# Side-chain swaps in a minibinder against a pyridoxamine 5'-phosphate oxidase domain protein

The target is a pyridoxamine 5'-phosphate oxidase N-terminal domain-containing protein.

Target sequence: MSKELIEKAEYLIQQNTVHSGPEGSYPYCVLALIDKDGVPTASTITPAKSHGIQWISFCTGFGSTKAKRILNNSNASVCFNTGGTYNITLKGWIEVSTNPEIKQEMWYSGMGNHFSGPDDPGYCTLIFHTTKYNLWIDCEEAVGDLDIVQSNDSPAQAR

Starting minibinder: GPEAALEALENIEFEVDVEDPAEAARQRKLAEDFKKLTRMWAYDDDEVSADGLKPPHMTEAQMRFILQGMRDSGMSAKLIATFERLFDEMLAQ

Structure prediction before any mutation:
């Protein structure tokens, strides 16, 4: 039943974020974005927070290349496979936000190496929203579409 | 064109009509910060800046995002209006 795999995926993702992951870990995933030439680009990035498999947040620079790609093309995917024993691919869309409540919520101490604090105008957040999933966990596969109506939690989004 | 608008932005003196000196200093810093951030959006990361061959370019979506960042950072309406006028000039090109 895909419900069980989705719950496993939610846990694995949550453990791979700064705010909820194990102390001393290096949380990461691969974020894939569409470059200005229409070519996909993929890089590792540190997830700040997650809510189920519905959304994942990241912290970045206001004028970063990632922010520029997202404003040009919001199509994105995320891949989690920390430890190499599972693969979680999420497809969807991503937005860039300067909402100060979200910036405060997502902030973590490592960001202080780049920005003066959560109110630094040079810092912004990315919010990835899942529409489709492909889960490979415990030698089982679940593929499907996500019900967008389920998300009522922060960060609030305008779409 | 867009080069002239960006140059005007760099040379403009921002008026801050806030009586509290600490808040006035904060507003001046925000204005200077967003001058720099606007240039980051106007020039492609892969290209040479003002010294290169490519002219600066910003889309309406990028300009709206920058203006939203200014509002979310607490920039005064007067300062935001100054940036909006320059952005309108760039869009008219």
């Amino acid at each position: 039943m895909s419900k069980e795999l989705i719950e496993k995926a939610e846990y694995l993702i949550q453990q791979n974020t700064v705010h909820s992951g194990p102390e001393g870990s290096y949380p990461y995933c691969v974020l894939a974005l569409i470059d200005k030439d229409g070519v996909p680009t993929a890089s590792t990035i540190t997830p700040a927070k997650s809510h189920g498999i519905q959304w994942i947040s990241f912290c970045t620079g206001f004028g970063s290349t990632k922010a520029k790609r997202i404003l040009n093309n919001s199509n994105a995917s995320v891949c989690f496979n920390t430890g190499g024993t599972y693969n979680i691919t999420l497809k969807g869309w991503i937005e860039v936000s300067t909402n100060p409540e979200i910036k405060q919520e997502m902030w973590y101490s490592g960001m202080g190496n780049h920005f003066s604090g959560p109110d630094d105008p040079g810092y912004c957040t990315l919010i990835f929203h899942t529409t489709k999933y492909n889960l490979w966990i415990d030698c089982e596969e679940a593929v499907g579409d996500l019900d967008i109506v389920q998300s009522n939690d922060s960060p609030a989004q305008a779409r | 064109g867009p080069e002239a608008a960006l140059e005007a932005l760099e040379n403009i003196e921002f008026e801050v009509d806030v009586e509290d000196p600490a808040e006035a200093a904060r507003q001046r810093k925000l204005a200077e910060d967003f001058k720099k951030l606007t240039r980051m959006w106007a020039y492609d990361d892969d290209e040479v800046s003002a010294d290169g061959l490519k002219p600066p370019h910003m889309t309406e979506a990028q300009m709206r995002f920058i203006l939203q960042g200014m509002r979310d950072s607490g920039m005064s309406a007067k300062l935001i209006a100054t940036f909006e006028r320059l952005f309108d000039e760039m869009l008219a090109q």

All structures and outcomes below are a structural model's predictions, and none has been measured.

## Helix 2 and the target's Pro121 loop

The first mutant is Asp33Gly + Leu37Trp + Asp44Met. The binder's Asp33 rests on target Pro121, Leu37 lies against target Phe62, Pro121 and Gly122, and Asp44 forms a salt bridge with target Lys36. Predicted binding is weaker, so the starting design remains the incumbent, the best so far. Tryptophan merely keeps leucine's partners, glycine loses its contact, and methionine trades the bridge for packing on target Ser64, Thr65 and Lys68. The lost charge pair or a helix loosened by glycine could be responsible.

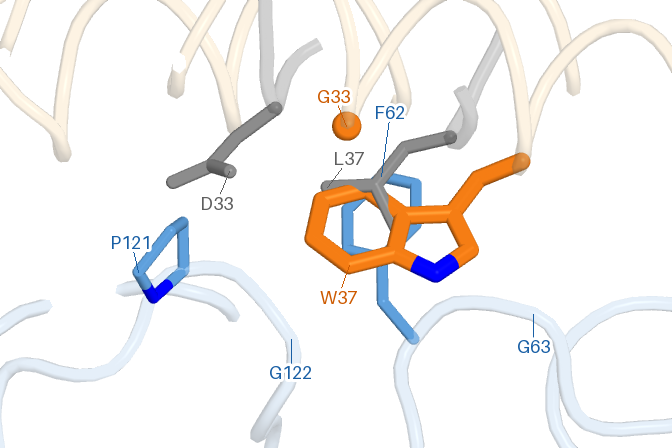
Leu37Trp and Asp33Gly beside target Phe62, Pro121 and Gly122, with old side chains gray, new ones orange and target residues blue. The close-ups each come from a single predicted structure, whose polar contacts are dashed; the text goes by what most predictions agree on, which may be fewer bonds.

Asp33Tyr + Leu37Phe + Asp72Val revisits two of those positions and replaces an aspartate that hydrogen-bonds to target Thr98 and touches Pro100. Predicted affinity decreases sharply. Tyrosine gains a hydrogen bond to target Asp120, but phenylalanine leaves target Pro121, and valine, having no polar group, loses Thr98. These losses may outweigh the new bond.

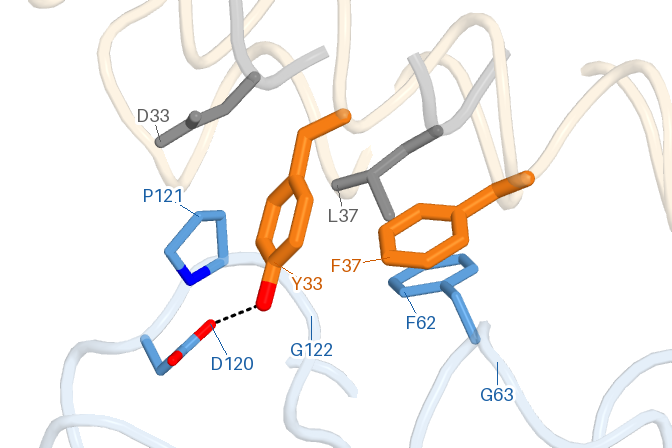
Leu37Phe and Asp33Tyr near target Phe62, Asp120 and Pro121.

Ser73Met enlarges a helix 3 residue that only grazes target Pro121. The predicted effect is negative. Methionine does reach target Asp119 and Pro121, so added contact is not enough; perhaps a greasy chain suits the acidic neighbor poorly.

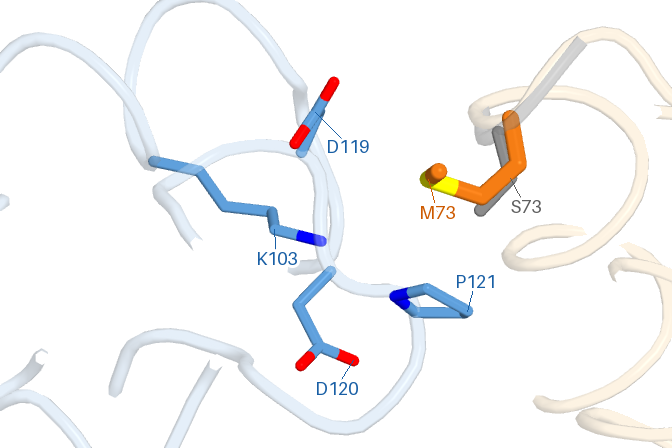
Ser73Met near target Asp119 and Pro121.

## Around the target's Phe62 and Thr98

In Trp41Ser + Gly69His + Asp72Gln, the binder's tryptophan hydrogen-bonds to the backbone of target Phe62 and covers the stretch from there to Leu71. Gly69 skims target Phe62 and Thr98, and Asp72 holds Thr98. Predicted binding is far weaker, with no reliable placement of the binder. Removing the large ring is a plausible cause, though histidine may also crowd the space left by glycine.

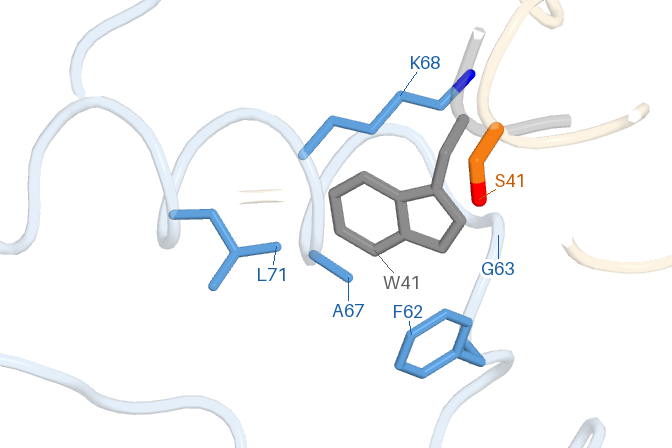
Trp41Ser opposite target Phe62, Lys68 and Leu71.

Phe65Asn + Ile66Tyr + Gln68Met alters helix 3, where Phe65 nestles among target Phe62, Leu71, Val96 and Thr98, Ile66 meets target Phe62, and Gln68 brushes target Thr98. The combination is predicted to weaken binding greatly, leaving the docking uncertain. Small, polar asparagine probably fits this largely hydrophobic patch badly, although its effect is not isolated.

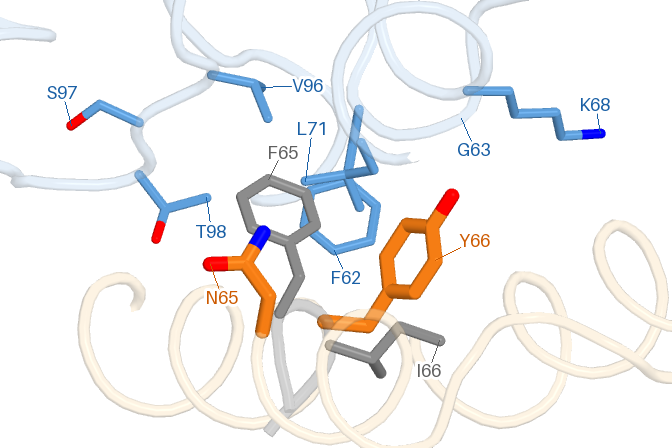
Ile66Tyr and Phe65Asn, overlaid on the incumbent's pose, near target Phe62, Leu71 and Val96.

Asp72Thr + Ser73Gly changes the binder's link to target Thr98 and its light touch on Pro121. Predicted affinity decreases steeply, and no dependable arrangement emerges. Threonine lacks the carboxylate, and both new residues are poor helix formers, either of which might matter.

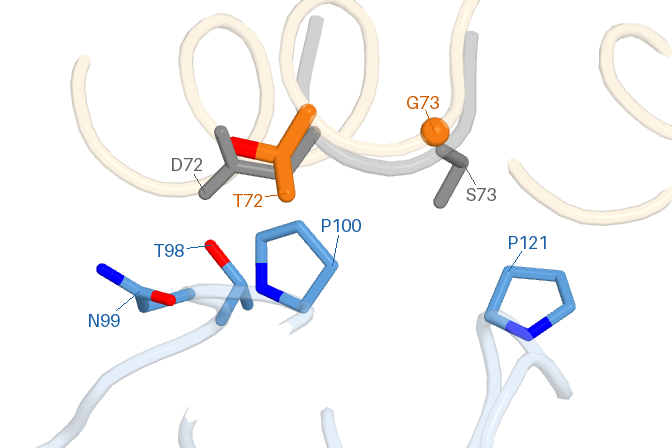
Asp72Thr and Ser73Gly, overlaid on the incumbent's pose, near target Thr98, Pro100 and Pro121.

## The target's Leu71 and the nearby binder helices

Glu47Tyr + Ala61Lys replaces a loop residue with no lasting target contact and an alanine just within reach of target Leu71. Predicted binding is stronger, and this mutant becomes the incumbent. Lysine lies along target Leu71 and hydrogen-bonds to its backbone, and the binder's Gln62 now touches it too. Lysine's long stem and polar tip seem suited to this spot, but Tyr47, though still without a partner, may contribute.

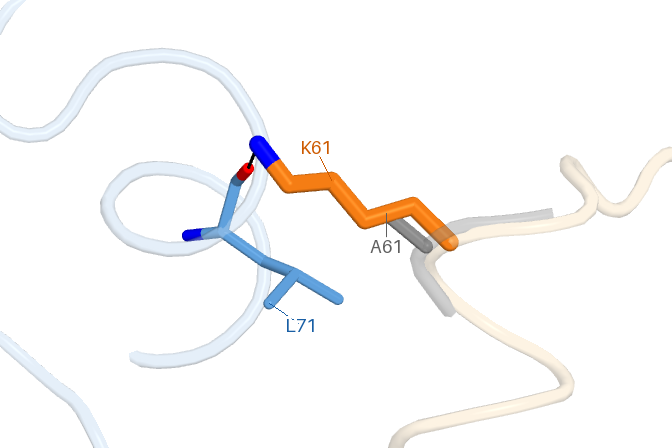
Ala61Lys beside target Leu71.

Met40Ser + Trp41Tyr shrinks two binder residues: the methionine on target Gly63, whose backbone bonds to target Lys68, and the tryptophan spanning target Phe62 to Leu71. Predicted affinity is essentially unchanged, and the incumbent stays. Tyrosine keeps the backbone hydrogen bond and most of the packing. Serine adds a bond to target Lys68, possibly offsetting lost contact with Gly63, Pro121 and Gly122.

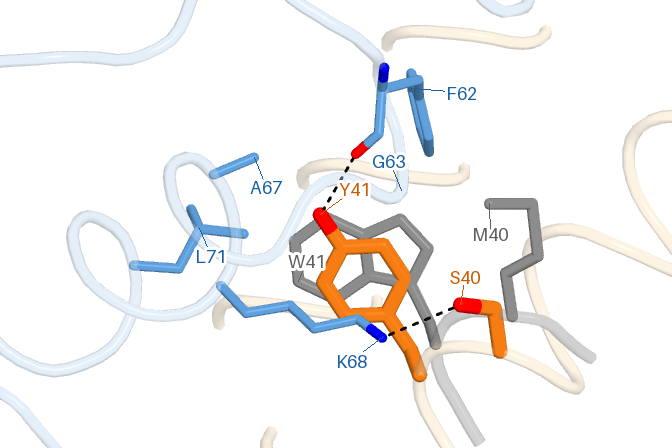
Trp41Tyr and Met40Ser near target Phe62, Gly63 and Lys68.

Leu37Ala + Asp46Ser + Asp72Glu changes the leucine on target Phe62, Pro121 and Gly122, an aspartate now near the like-charged target Asp35, and the partner of target Thr98. The predicted effect is strongly negative. Glutamate keeps aspartate's contacts and adds a bond to the backbone of target Asn99, while serine grazes target Lys36. Alanine retains only target Phe62, making lost packing a likely culprit.

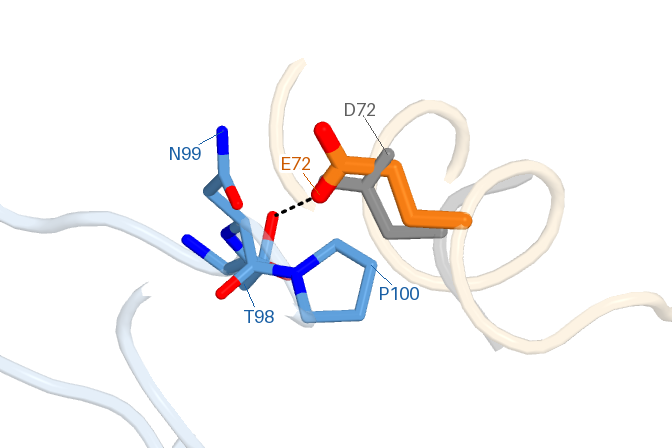
Asp72Glu beside target Thr98, Asn99 and Pro100.

Lys61Phe replaces the binder residue that both packs against and hydrogen-bonds to target Leu71. This swap is predicted to weaken binding. The ring still touches that leucine but cannot make the bond, and the binder's Gln62 loses contact. Hydrophobic bulk alone apparently cannot stand in for lysine.

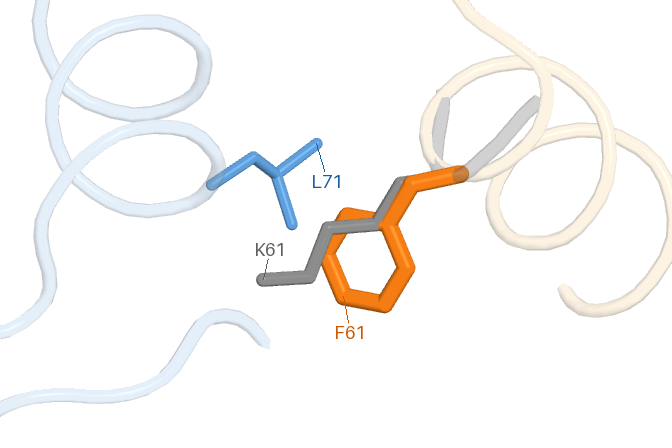
Lys61Phe beside target Leu71.

## Contacts with the target's Pro121 and Pro100

Asp33Ala trims a binder side chain resting on target Pro121. The predicted effect is neutral, and the swap is not kept. Alanine hardly reaches the proline, suggesting that this contact contributes little.

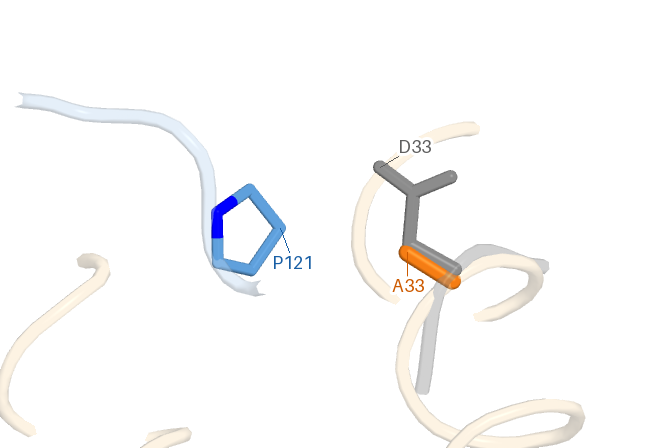
Asp33Ala near target Pro121.

Phe65Met + Asp72Phe replaces the binder's ring in the hydrophobic patch and its carboxylate at target Thr98. Predicted binding is weaker. Methionine keeps target Phe62, Leu71 and Val96 but misses Thr98, while the new phenylalanine covers target Thr98 to Pro100 without hydrogen bonding. Either loss at the threonine could explain the decline.

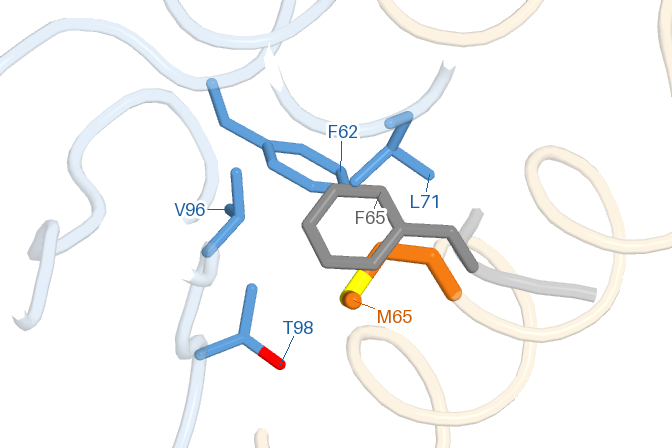
Phe65Met among target Phe62, Leu71, Val96 and Thr98.

Leu30Phe + Leu37Phe + Asp72Pro changes a leucine at the fringe of target Pro121, the leucine between target Phe62 and Pro121, and the aspartate on target Thr98. Predicted affinity decreases greatly, and the binder finds no convincing position. Proline may distort helix 3, and the two rings may add crowding.

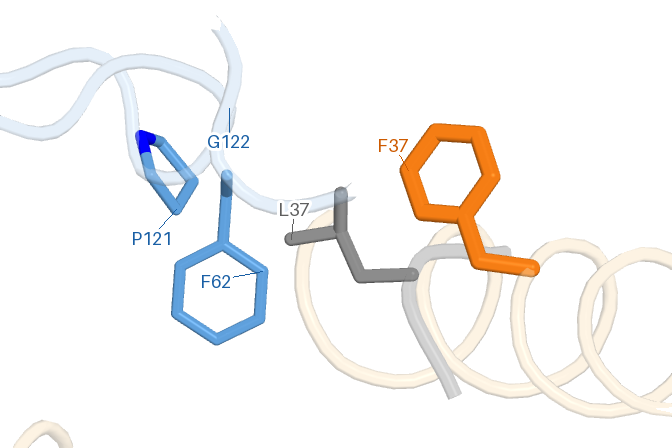
Leu37Phe, overlaid on the incumbent's pose, near target Phe62, Pro121 and Gly122.

## The binder's long loop and its flanks

Trp41Tyr + Asp46Glu + Gln62Glu alters the binder's ring over target Phe62, its aspartate near target Asp35 and its glutamine on target Leu71. The predicted effect is positive, giving a new incumbent. Tyr41 preserves the backbone bond, Glu62 stays on target Leu71, and Glu46 shifts away from target Asp35, although the binder's Lys61 loses its contacts. Reduced repulsion may help, as may extra negative charge near target Lys68, but no swap can be credited alone.

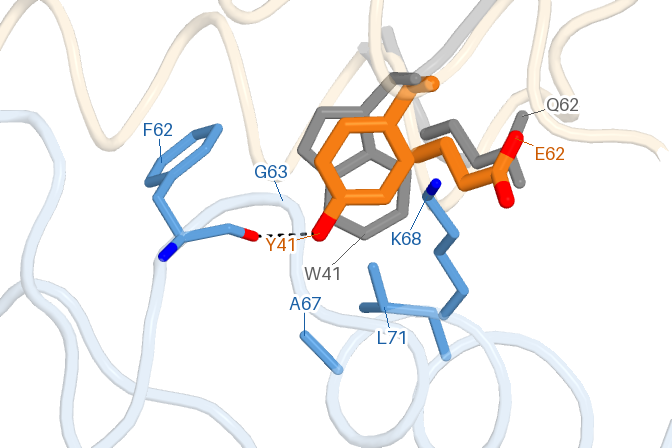
Trp41Tyr and Gln62Glu near target Phe62, Lys68 and Leu71.

Leu30Glu + Met40Gln + Asp72Arg changes binder residues that graze target Pro121, cover target Gly63 and bond to target Thr98, respectively. These swaps are predicted to weaken binding severely, with no trustworthy bound structure. Reversing the charge and lengthening the side chain at position 72 is one possible cause.

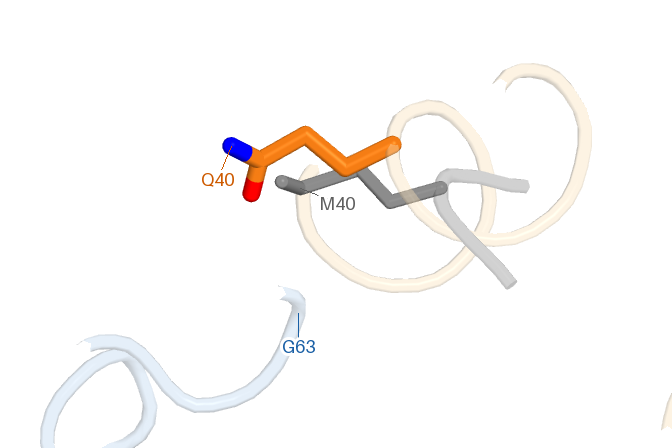
Met40Gln, overlaid on the incumbent's pose, near target Gly63.

Pro56Val replaces a binder loop residue that has no persistent target contact. Predicted affinity increases, and the swap is kept. Valine makes no contact either, but the binder's Tyr43 backbone now bonds to target Lys68, and its Asp45 engages target Thr65 and Lys68. Removing proline's constraint may let the loop settle more favorably.

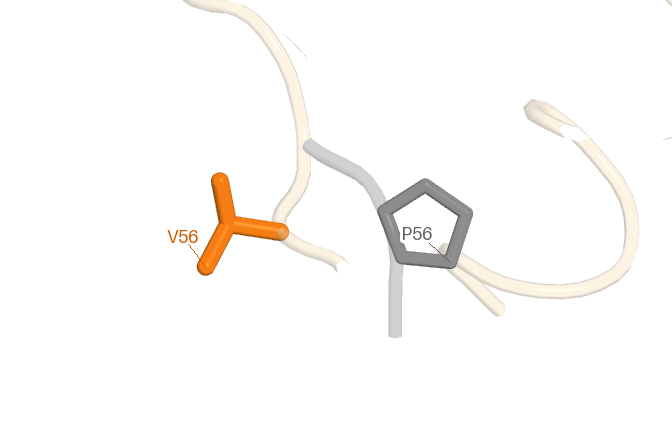
Pro56Val, with no target residue close enough to show.

## What the target asks of a binder

The best design carries Trp41Tyr + Asp46Glu + Glu47Tyr + Pro56Val + Ala61Lys + Gln62Glu, and its predicted binding is much stronger than the starting design's.

Final sequence: GPEAALEALENIEFEVDVEDPAEAARQRKLAEDFKKLTRMYAYDDEYVSADGLKPVHMTEKEMRFILQGMRDSGMSAKLIATFERLFDEMLAQ

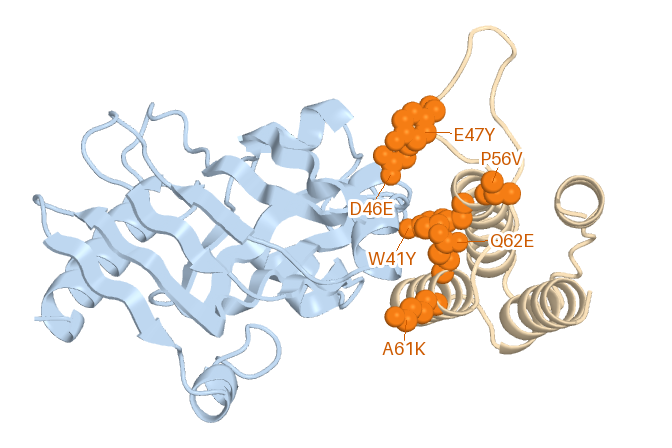
The final complex, with the target pale blue, the binder pale orange and side chains that differ from the start as orange spheres.

The predictions favor hydrophobic cover for target Phe62 and its surroundings, supplied by the binder's Phe34, Leu37, Phe65 and Ile66. Binder position 41 suits an aromatic that can also donate a hydrogen bond, either tyrosine or tryptophan. Asp72 appears worth keeping against target Thr98: every mutant replacing it fares worse, though each carries other swaps.

At the edges, the predictions favor acidic residues at binder positions 44 to 46, which end up paired with target Lys36, Lys68 and Arg69. Valine is preferred to proline at binder position 56, and lysine to phenylalanine at 61, while position 33 tolerates alanine. They discourage methionine at 73 and combinations that resize Leu37, replace Phe65 or strip the ring from position 41.